A tryptophan, the only one in the protein, sits in a loop at this site on the phosphocarrier protein HPr from Burkholderiaceae, along with several arginines and a helical surface bearing a histidine and two methionines. The binder was a 77-residue miniprotein. All structures and outcomes here came from a computational model, so real binding may differ.

Target sequence: MVEASIQINGRWGLNGHESARLAVSAARFASDIVCMANGRSVNGKDVMSVMSLRVRRGTLVRILITGPDEIAALEALSAVLHAQVSS

Starting binder: DEEEEEIYFDILYEANLLALRLYGGRLYVDVDEDGEIELIVTGVFSPEDLRRAYERLRRDVKRIRRRVRRRYRRRRQ

Computed backbone of the complex, before any changes:
């Protein structure tokens, strides 16, 4: 099991479409992925569940990954969350 | 600013819920501030089927956008 805590600092946070990018990327991996924010935990591979977290700027997002490709998944999801600056 | 962000979230959430029901997770919807949409394609579509999906979602998102904004106007009253 690996874990990352990432503070969302983009102007729009995870404004919904970034949640879709996160969940779609997560779905590529065999590992179980849990996203936690705003006192809730959801399946990180489920776009609508991730959107429901309503992650805004300044929100700390915790990602828990367990499985055979957990390291690769952590690297990929961290990159997705940091890449939102380009938009 | 904060209310406008809530409006965009609600629009995006409802648009993607509709897309999920119609296309089973094979595409998702991004909506900009002007209401233009972009499709995030995760499944296989012919160009013609994708065009039809785009036109349908574009119309449905327009309706969603209007409904959500009306909801927020009522809150201010």

At the start, the binder's first helix made most of the contacts. Its E5, E6 and D10 formed salt bridges with the target's R54 and R56, and E5 also lay against the target's W12. Further along, binder Y13, N16 and L17 covered the target's M48 and M51, while D30, on the first strand, hydrogen bonded to the target's H17. Each step was compared with the parent, meaning the best design up to that point.

Step 1 was D10E+L20N, and the predicted verdict was a much improved binder, which became the parent. On the first helix, E10 kept the salt bridge to the target's R54. L20 had only grazed the target's M48, and N20 made no lasting contact. Elsewhere, binder Y8 gained a hydrogen bond to the backbone of the target's G16, while binder E4 and F9 reached the target's W12 and V55, respectively. The helix may have settled better, though neither substitution could be credited alone.

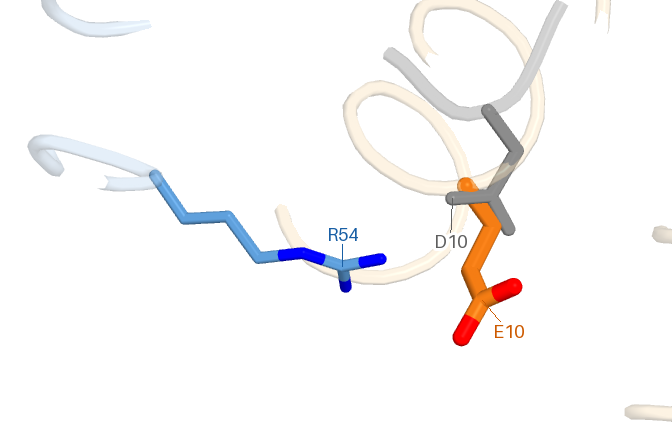
D10E beside the target's R54, with the old side chain in gray, the new one in orange and target residues in blue. Here and below, any dashes link polar atoms that lie close in one sampled model; only those that persist from model to model count as bonds in the text.

In step 2, the binder with D30H was expected to bind far less avidly than the parent. D30 had accepted hydrogen bonds from the backbone of the target's G16 and H17. The histidine merely rested against the target's N15 and H17, and binder Y8 lost its hydrogen bond too. A small carboxylate suits exposed backbone NH groups at the start of a helix, and the bulkier ring probably could not fill that role.

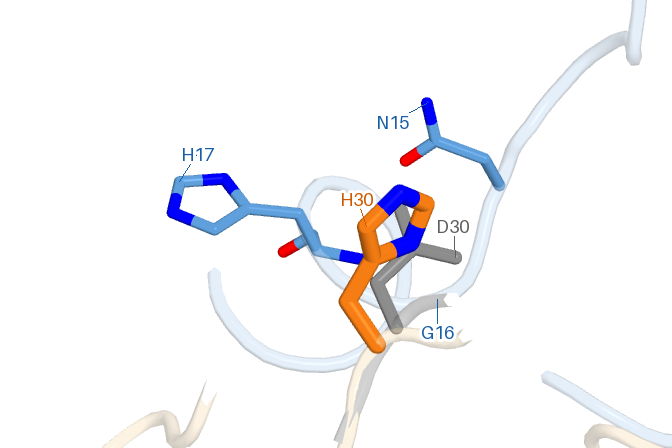
D30H with the target's N15, G16 and H17.

Step 3, L17I+T42V, looked binding-neutral in the model, so the parent stayed. Binder I17 had a weaker hold on the target's M48 than the leucine did, and V42, in a loop, met the target's V24 just as the threonine had. The threonine's hydroxyl seemed dispensable.

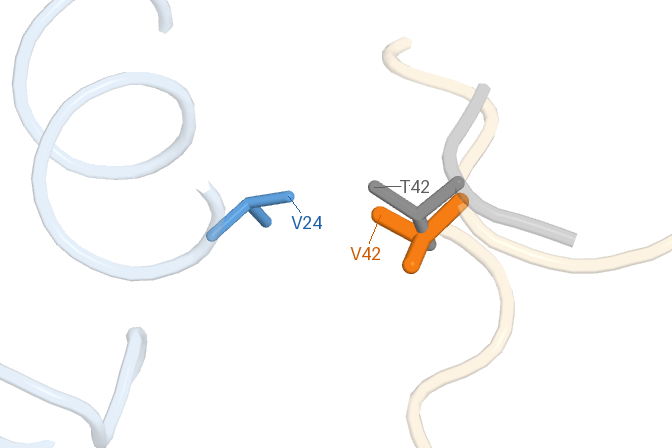
T42V next to the target's V24.

With L12N+E38I in step 4, predicted affinity fell sharply. Binder L12 had lain against the target's G16 and M51, whereas the shorter, polar asparagine only brushed G16. On the second strand, I38 gave up the glutamate's hydrogen bond to the target's H17 and made no dependable contact in return. The bond from binder Y8 also disappeared, and either substitution could have been responsible.

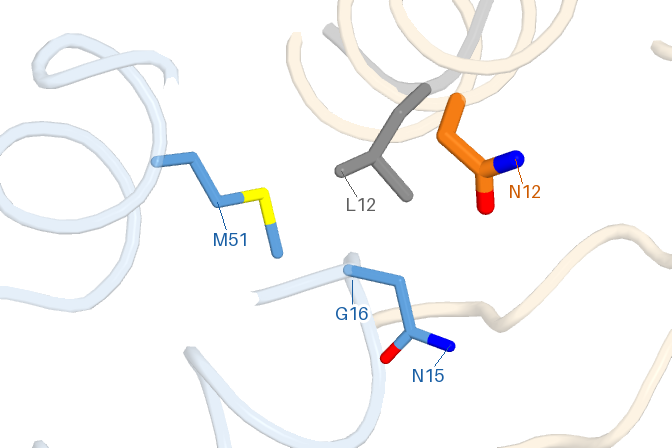
L12N with the target's N15, G16 and M51.

Step 5 modified the binder through E5A+L12I, and its modelled affinity dropped steeply. Alanine at 5 lost the salt bridge to the target's R56 and hardly reached W12. Isoleucine at 12 touched the target's N15 instead of G16 and M51, and binder Y8 again lost its hydrogen bond. Branching close to the backbone may fit poorly here, although the missing charge could equally explain the drop.

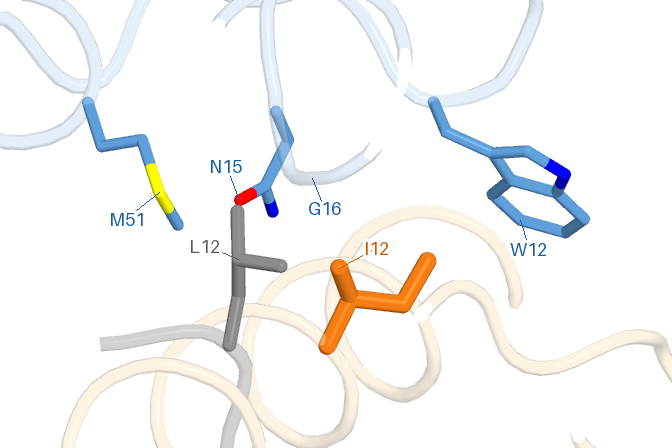
L12I among the target's W12, N15, G16 and M51.

For step 6, E4M+F9M, the computed verdict was an impaired binder. M4 still lay against the target's W12. Binder F9, however, had spanned the target's R54, V55 and R56, and the methionine reached only R54. The salt bridge from binder E5 went as well. A broad ring plausibly covered this loop better than a flexible chain, but the pair was not separated.

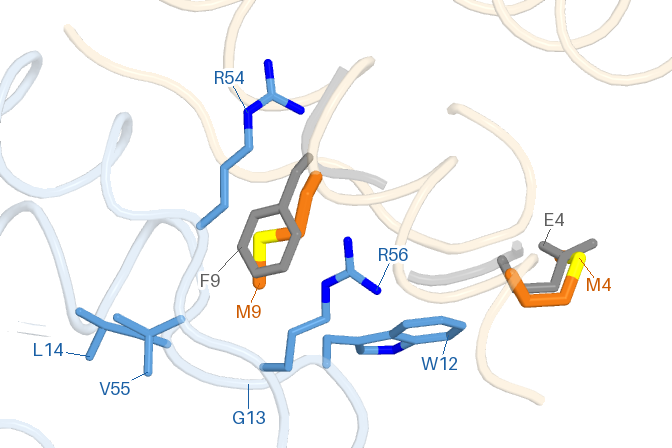
E4M+F9M with the target's W12, G13, L14, R54, V55 and R56.

The binder with Y13H, in step 7, was predicted to bind about as avidly as the parent, and it was not kept. The tyrosine had rested on the target's M48 and S52, while the histidine only skimmed R54. Losing those contacts at so little cost suggested that they contributed little.

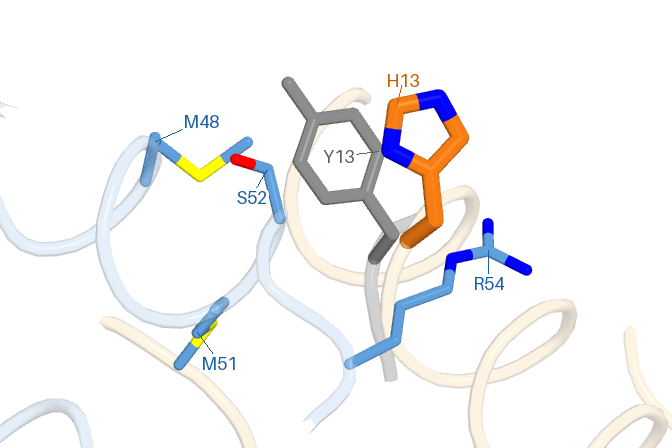
Y13H with the target's M48, M51, S52 and R54.

Step 8, L12D+Y13G, seemed to hurt predicted binding badly. The model could not place this variant reliably, so there were no new contacts to read. The pair put a charge where leucine had met the target's G16 and M51, and a helix-weakening glycine right beside it. Either might have unsettled the interface.

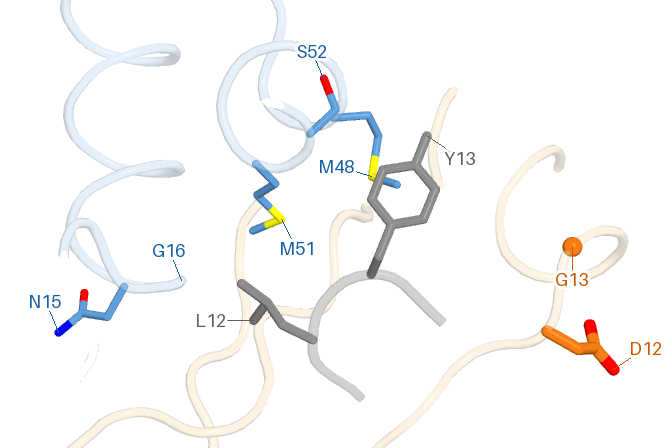
L12D+Y13G laid onto the parent's pose, with the target's N15, G16, M48, M51 and S52.

With L17E+E38R in step 9, the expected affinity fell. Binder E17 still touched the target's M48, though a carboxylate is a poor partner for methionine. R38 stayed against the target's H17 without the glutamate's hydrogen bond, and binder Y28 lost contact with the target's A20. Staying in contact was apparently not enough when the chemistry changed.

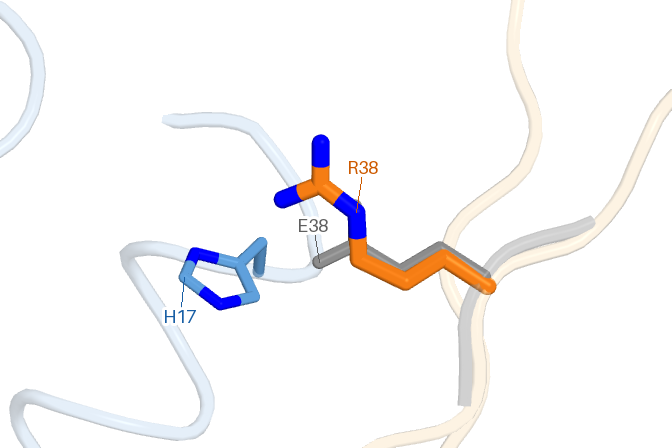
E38R beside the target's H17.

Step 10 introduced L39I+R51E, and computed affinity held steady, leaving the parent in place. These binder positions, on the second strand and second helix, had no persistent contact with the target before or after. That probably explained why even a charge reversal passed unnoticed.

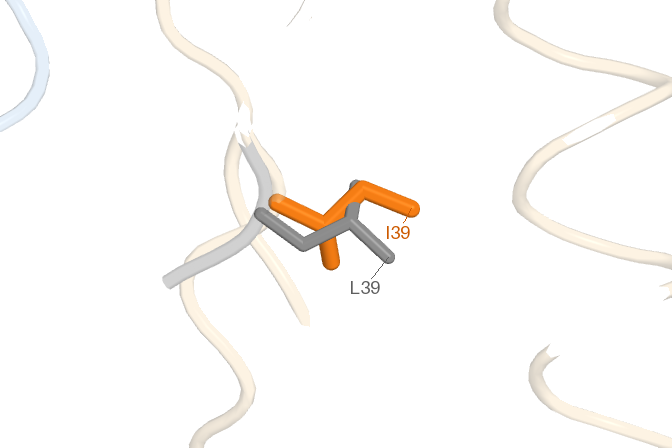
L39I, with no target residue close enough to be drawn.

Step 11 was I11V+N20L, with a predicted verdict of a severely impaired binder. Position 11 stayed out of the interface, while the restored L20 leaned on the target's M48. Despite that added hydrophobic contact, the Y8 hydrogen bond and the E4 contact gained in step 1 both vanished. This hinted that N20 had driven the earlier gain, although I11V might have disturbed the binder's own packing.

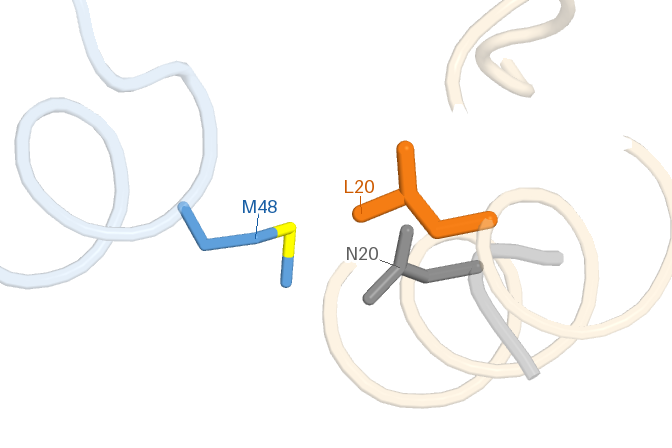
N20L next to the target's M48.

In step 12, the binder with E6D+I40V was expected to bind more avidly than the parent, and it took over that role. Each substitution removed one carbon. Binder D6 kept the salt bridge to the target's R56, and V40, on the second strand, kept the contacts with the target's H17 and A20. With the partners unchanged, the contacts did not explain the gain.

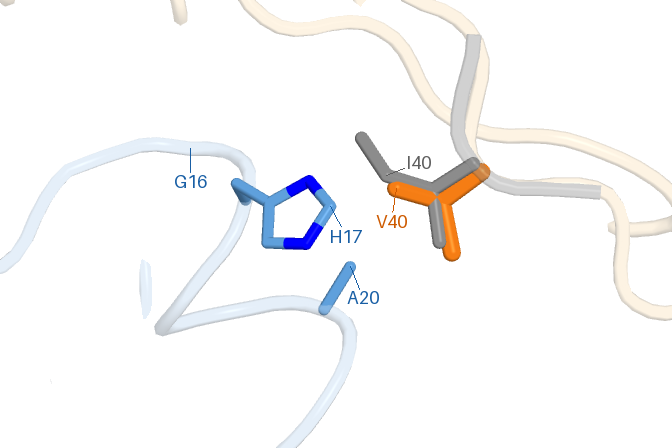
I40V with the target's G16, H17 and A20.

Step 13, E10D, appeared to help binding in the model and was carried forward. By then binder E10 was only just reaching the target's R54, and aspartate restored the salt bridge. Binder D6 added its own salt bridge and a backbone hydrogen bond to R54, and binder F9 regained the target's R56. The shorter acid seemed to let the helix sit better against this loop. Since it undid half of step 1, it also pointed toward L20N as the useful half.

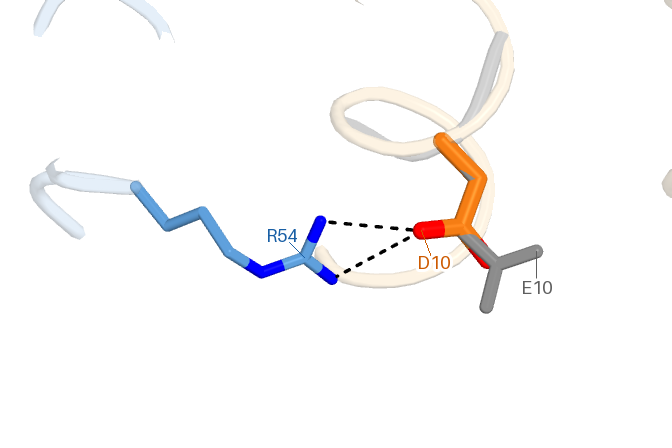
E10D beside the target's R54.

With Y8D in step 14, modelled affinity fell a long way. The tyrosine had lain against the target's W12 and N15 and hydrogen bonded to the G16 backbone. Aspartate still touched W12 and found a salt bridge with the target's R11, but it lacked that hydrogen bond, and the binder shifted its position. New contacts, including binder E5 pairing with the target's R57, did not compensate. The tyrosine's reach and hydroxyl probably held the helix in register.

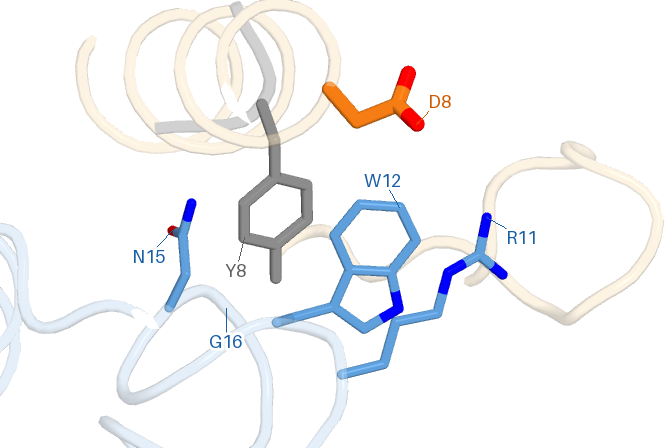
Y8D with the target's R11, W12, N15 and G16.

Step 15 changed the binder through L12M+Y13L, and predicted affinity stayed about level, so the parent was retained. M12 reproduced the leucine's contacts with the target's G16 and M51. L13 kept the target's S52 and traded M48 for M51. Like leucine, methionine is hydrophobic and unbranched near the backbone, which may be what position 12 required.

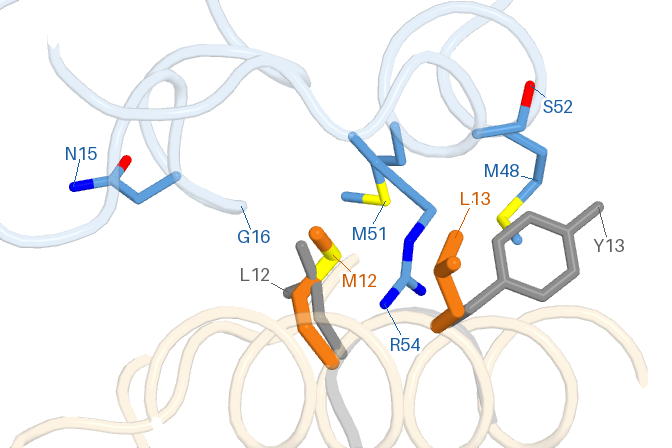
L12M+Y13L with the target's N15, G16, M48, M51, S52 and R54.

For L17P+E38D, step 16, the computed verdict was a greatly impaired binder, with no trustworthy bound arrangement. Proline likely distorted the first helix where leucine had met the target's M48. Aspartate at 38 may also have been too short to reach the target's H17, but the two effects could not be told apart.

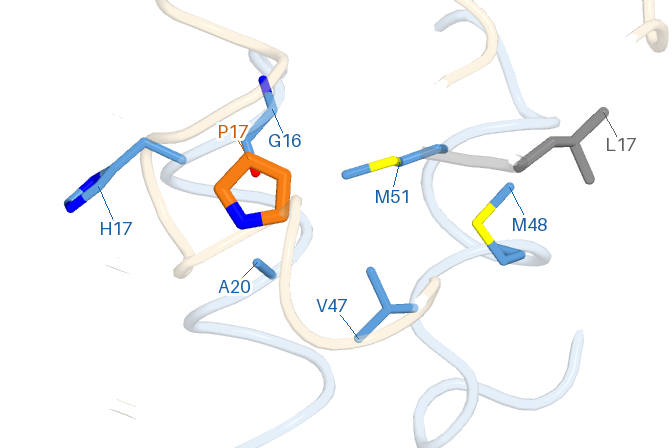
L17P laid onto the parent's pose, with the target's G16, H17, A20, V47, M48 and M51.

The step 17 binder, with V29S+E38Q, was predicted to bind much less avidly than the parent, and its placement was again uncertain. Binder V29 had made only slight contact with the target's M51, so serine may have acted by weakening the binder's own strand. Glutamine removed the charge from the side chain that had bonded to the target's H17, another possible cause.

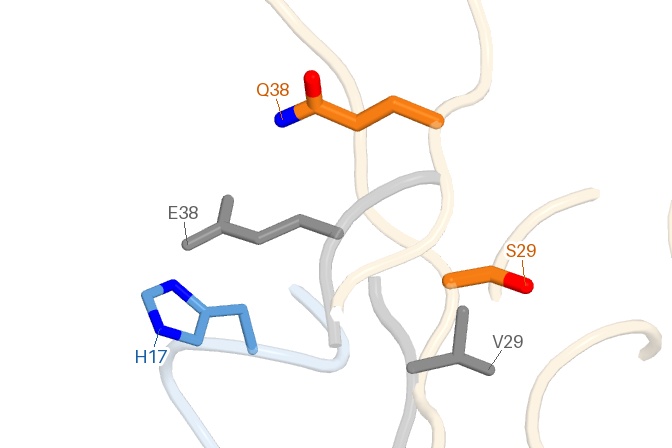
V29S+E38Q near the target's H17.

Step 18, E5A+D10Q, looked very harmful to binding in the model. A5 still touched the target's R56 but lost the salt bridge, and Q10 offered the target's R54 only a neutral hydrogen bond. Binder D6 also let go of R54. A new salt bridge from binder E2 to R56 did not make up for this, suggesting that the arginine-rich loop preferred the full cluster of acids.

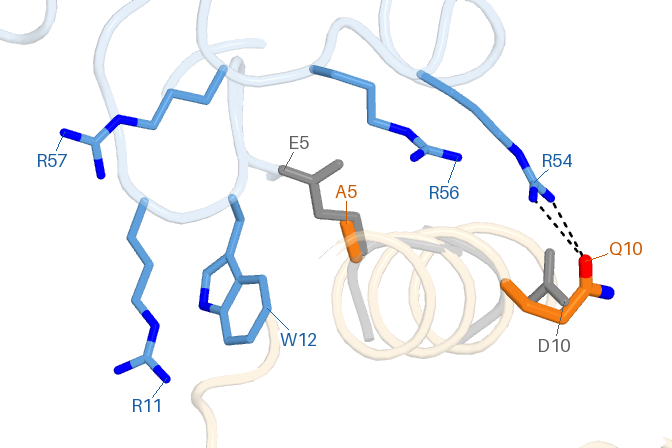
E5A+D10Q with the target's R11, W12, R54, R56 and R57.

With D10Y+D30N in step 19, expected affinity fell heavily, and the model found no convincing way to seat the binder. The pair removed two carboxylates, one facing the target's R54 and one facing the backbone of its G16 and H17. Either loss could have mattered, so this did not show whether asparagine alone would serve at 30.

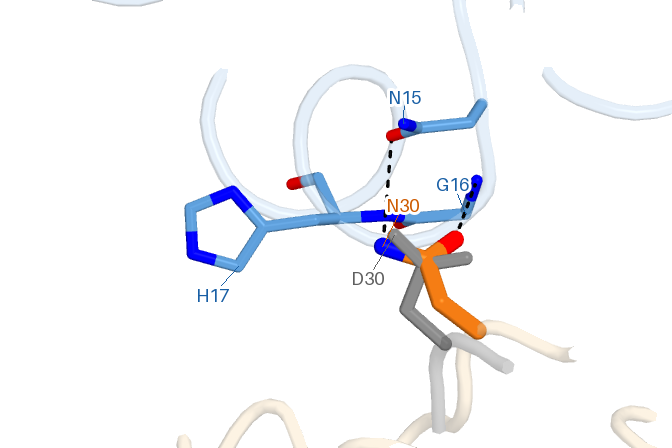
D30N with the target's N15, G16 and H17.

The best design overall came from step 13. Because position 10 had returned to aspartate, it differed from the start only by E6D+L20N+I40V. It was predicted to bind far better than the starting binder, and its interface was modelled with confidence.

Final binder: DEEEEDIYFDILYEANLLANRLYGGRLYVDVDEDGEIELVVTGVFSPEDLRRAYERLRRDVKRIRRRVRRRYRRRRQ

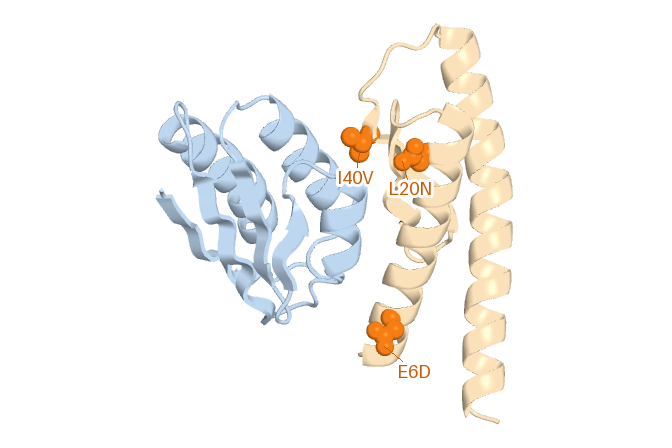
The whole final complex, with the target in pale blue, the binder in pale orange and the side chains that differ from the start as orange spheres.

Taken together, the predictions favored a binder that met the target's backbone around G16 and H17 with tyrosine at 8 and aspartate at 30, each of which was very costly to replace on its own. They also favored acids at binder positions 5, 6 and 10 facing the target's R54 and R56, with aspartate preferred to glutamate at 10. On evidence from paired substitutions only, they favored phenylalanine at 9 along that same loop, leucine or methionine at 12 over the target's G16 and M51, a hydrophobic residue at 17 by the target's M48, and glutamate at 38 for the target's H17. Asparagine at 20 and valine at 40 belonged to favorable pairs, while binder positions 13, 39, 42 and 51 tolerated some change.

The predictions argued against neutralizing the interface acids, putting a polar or beta-branched residue at 12, and placing glycine or proline in the first helix, though each of those came with a second substitution. Nor did they reward extra contacts for their own sake, since a leucine at 20 touching the target's M48 and a new salt bridge to its R11 both appeared in designs expected to bind far more weakly.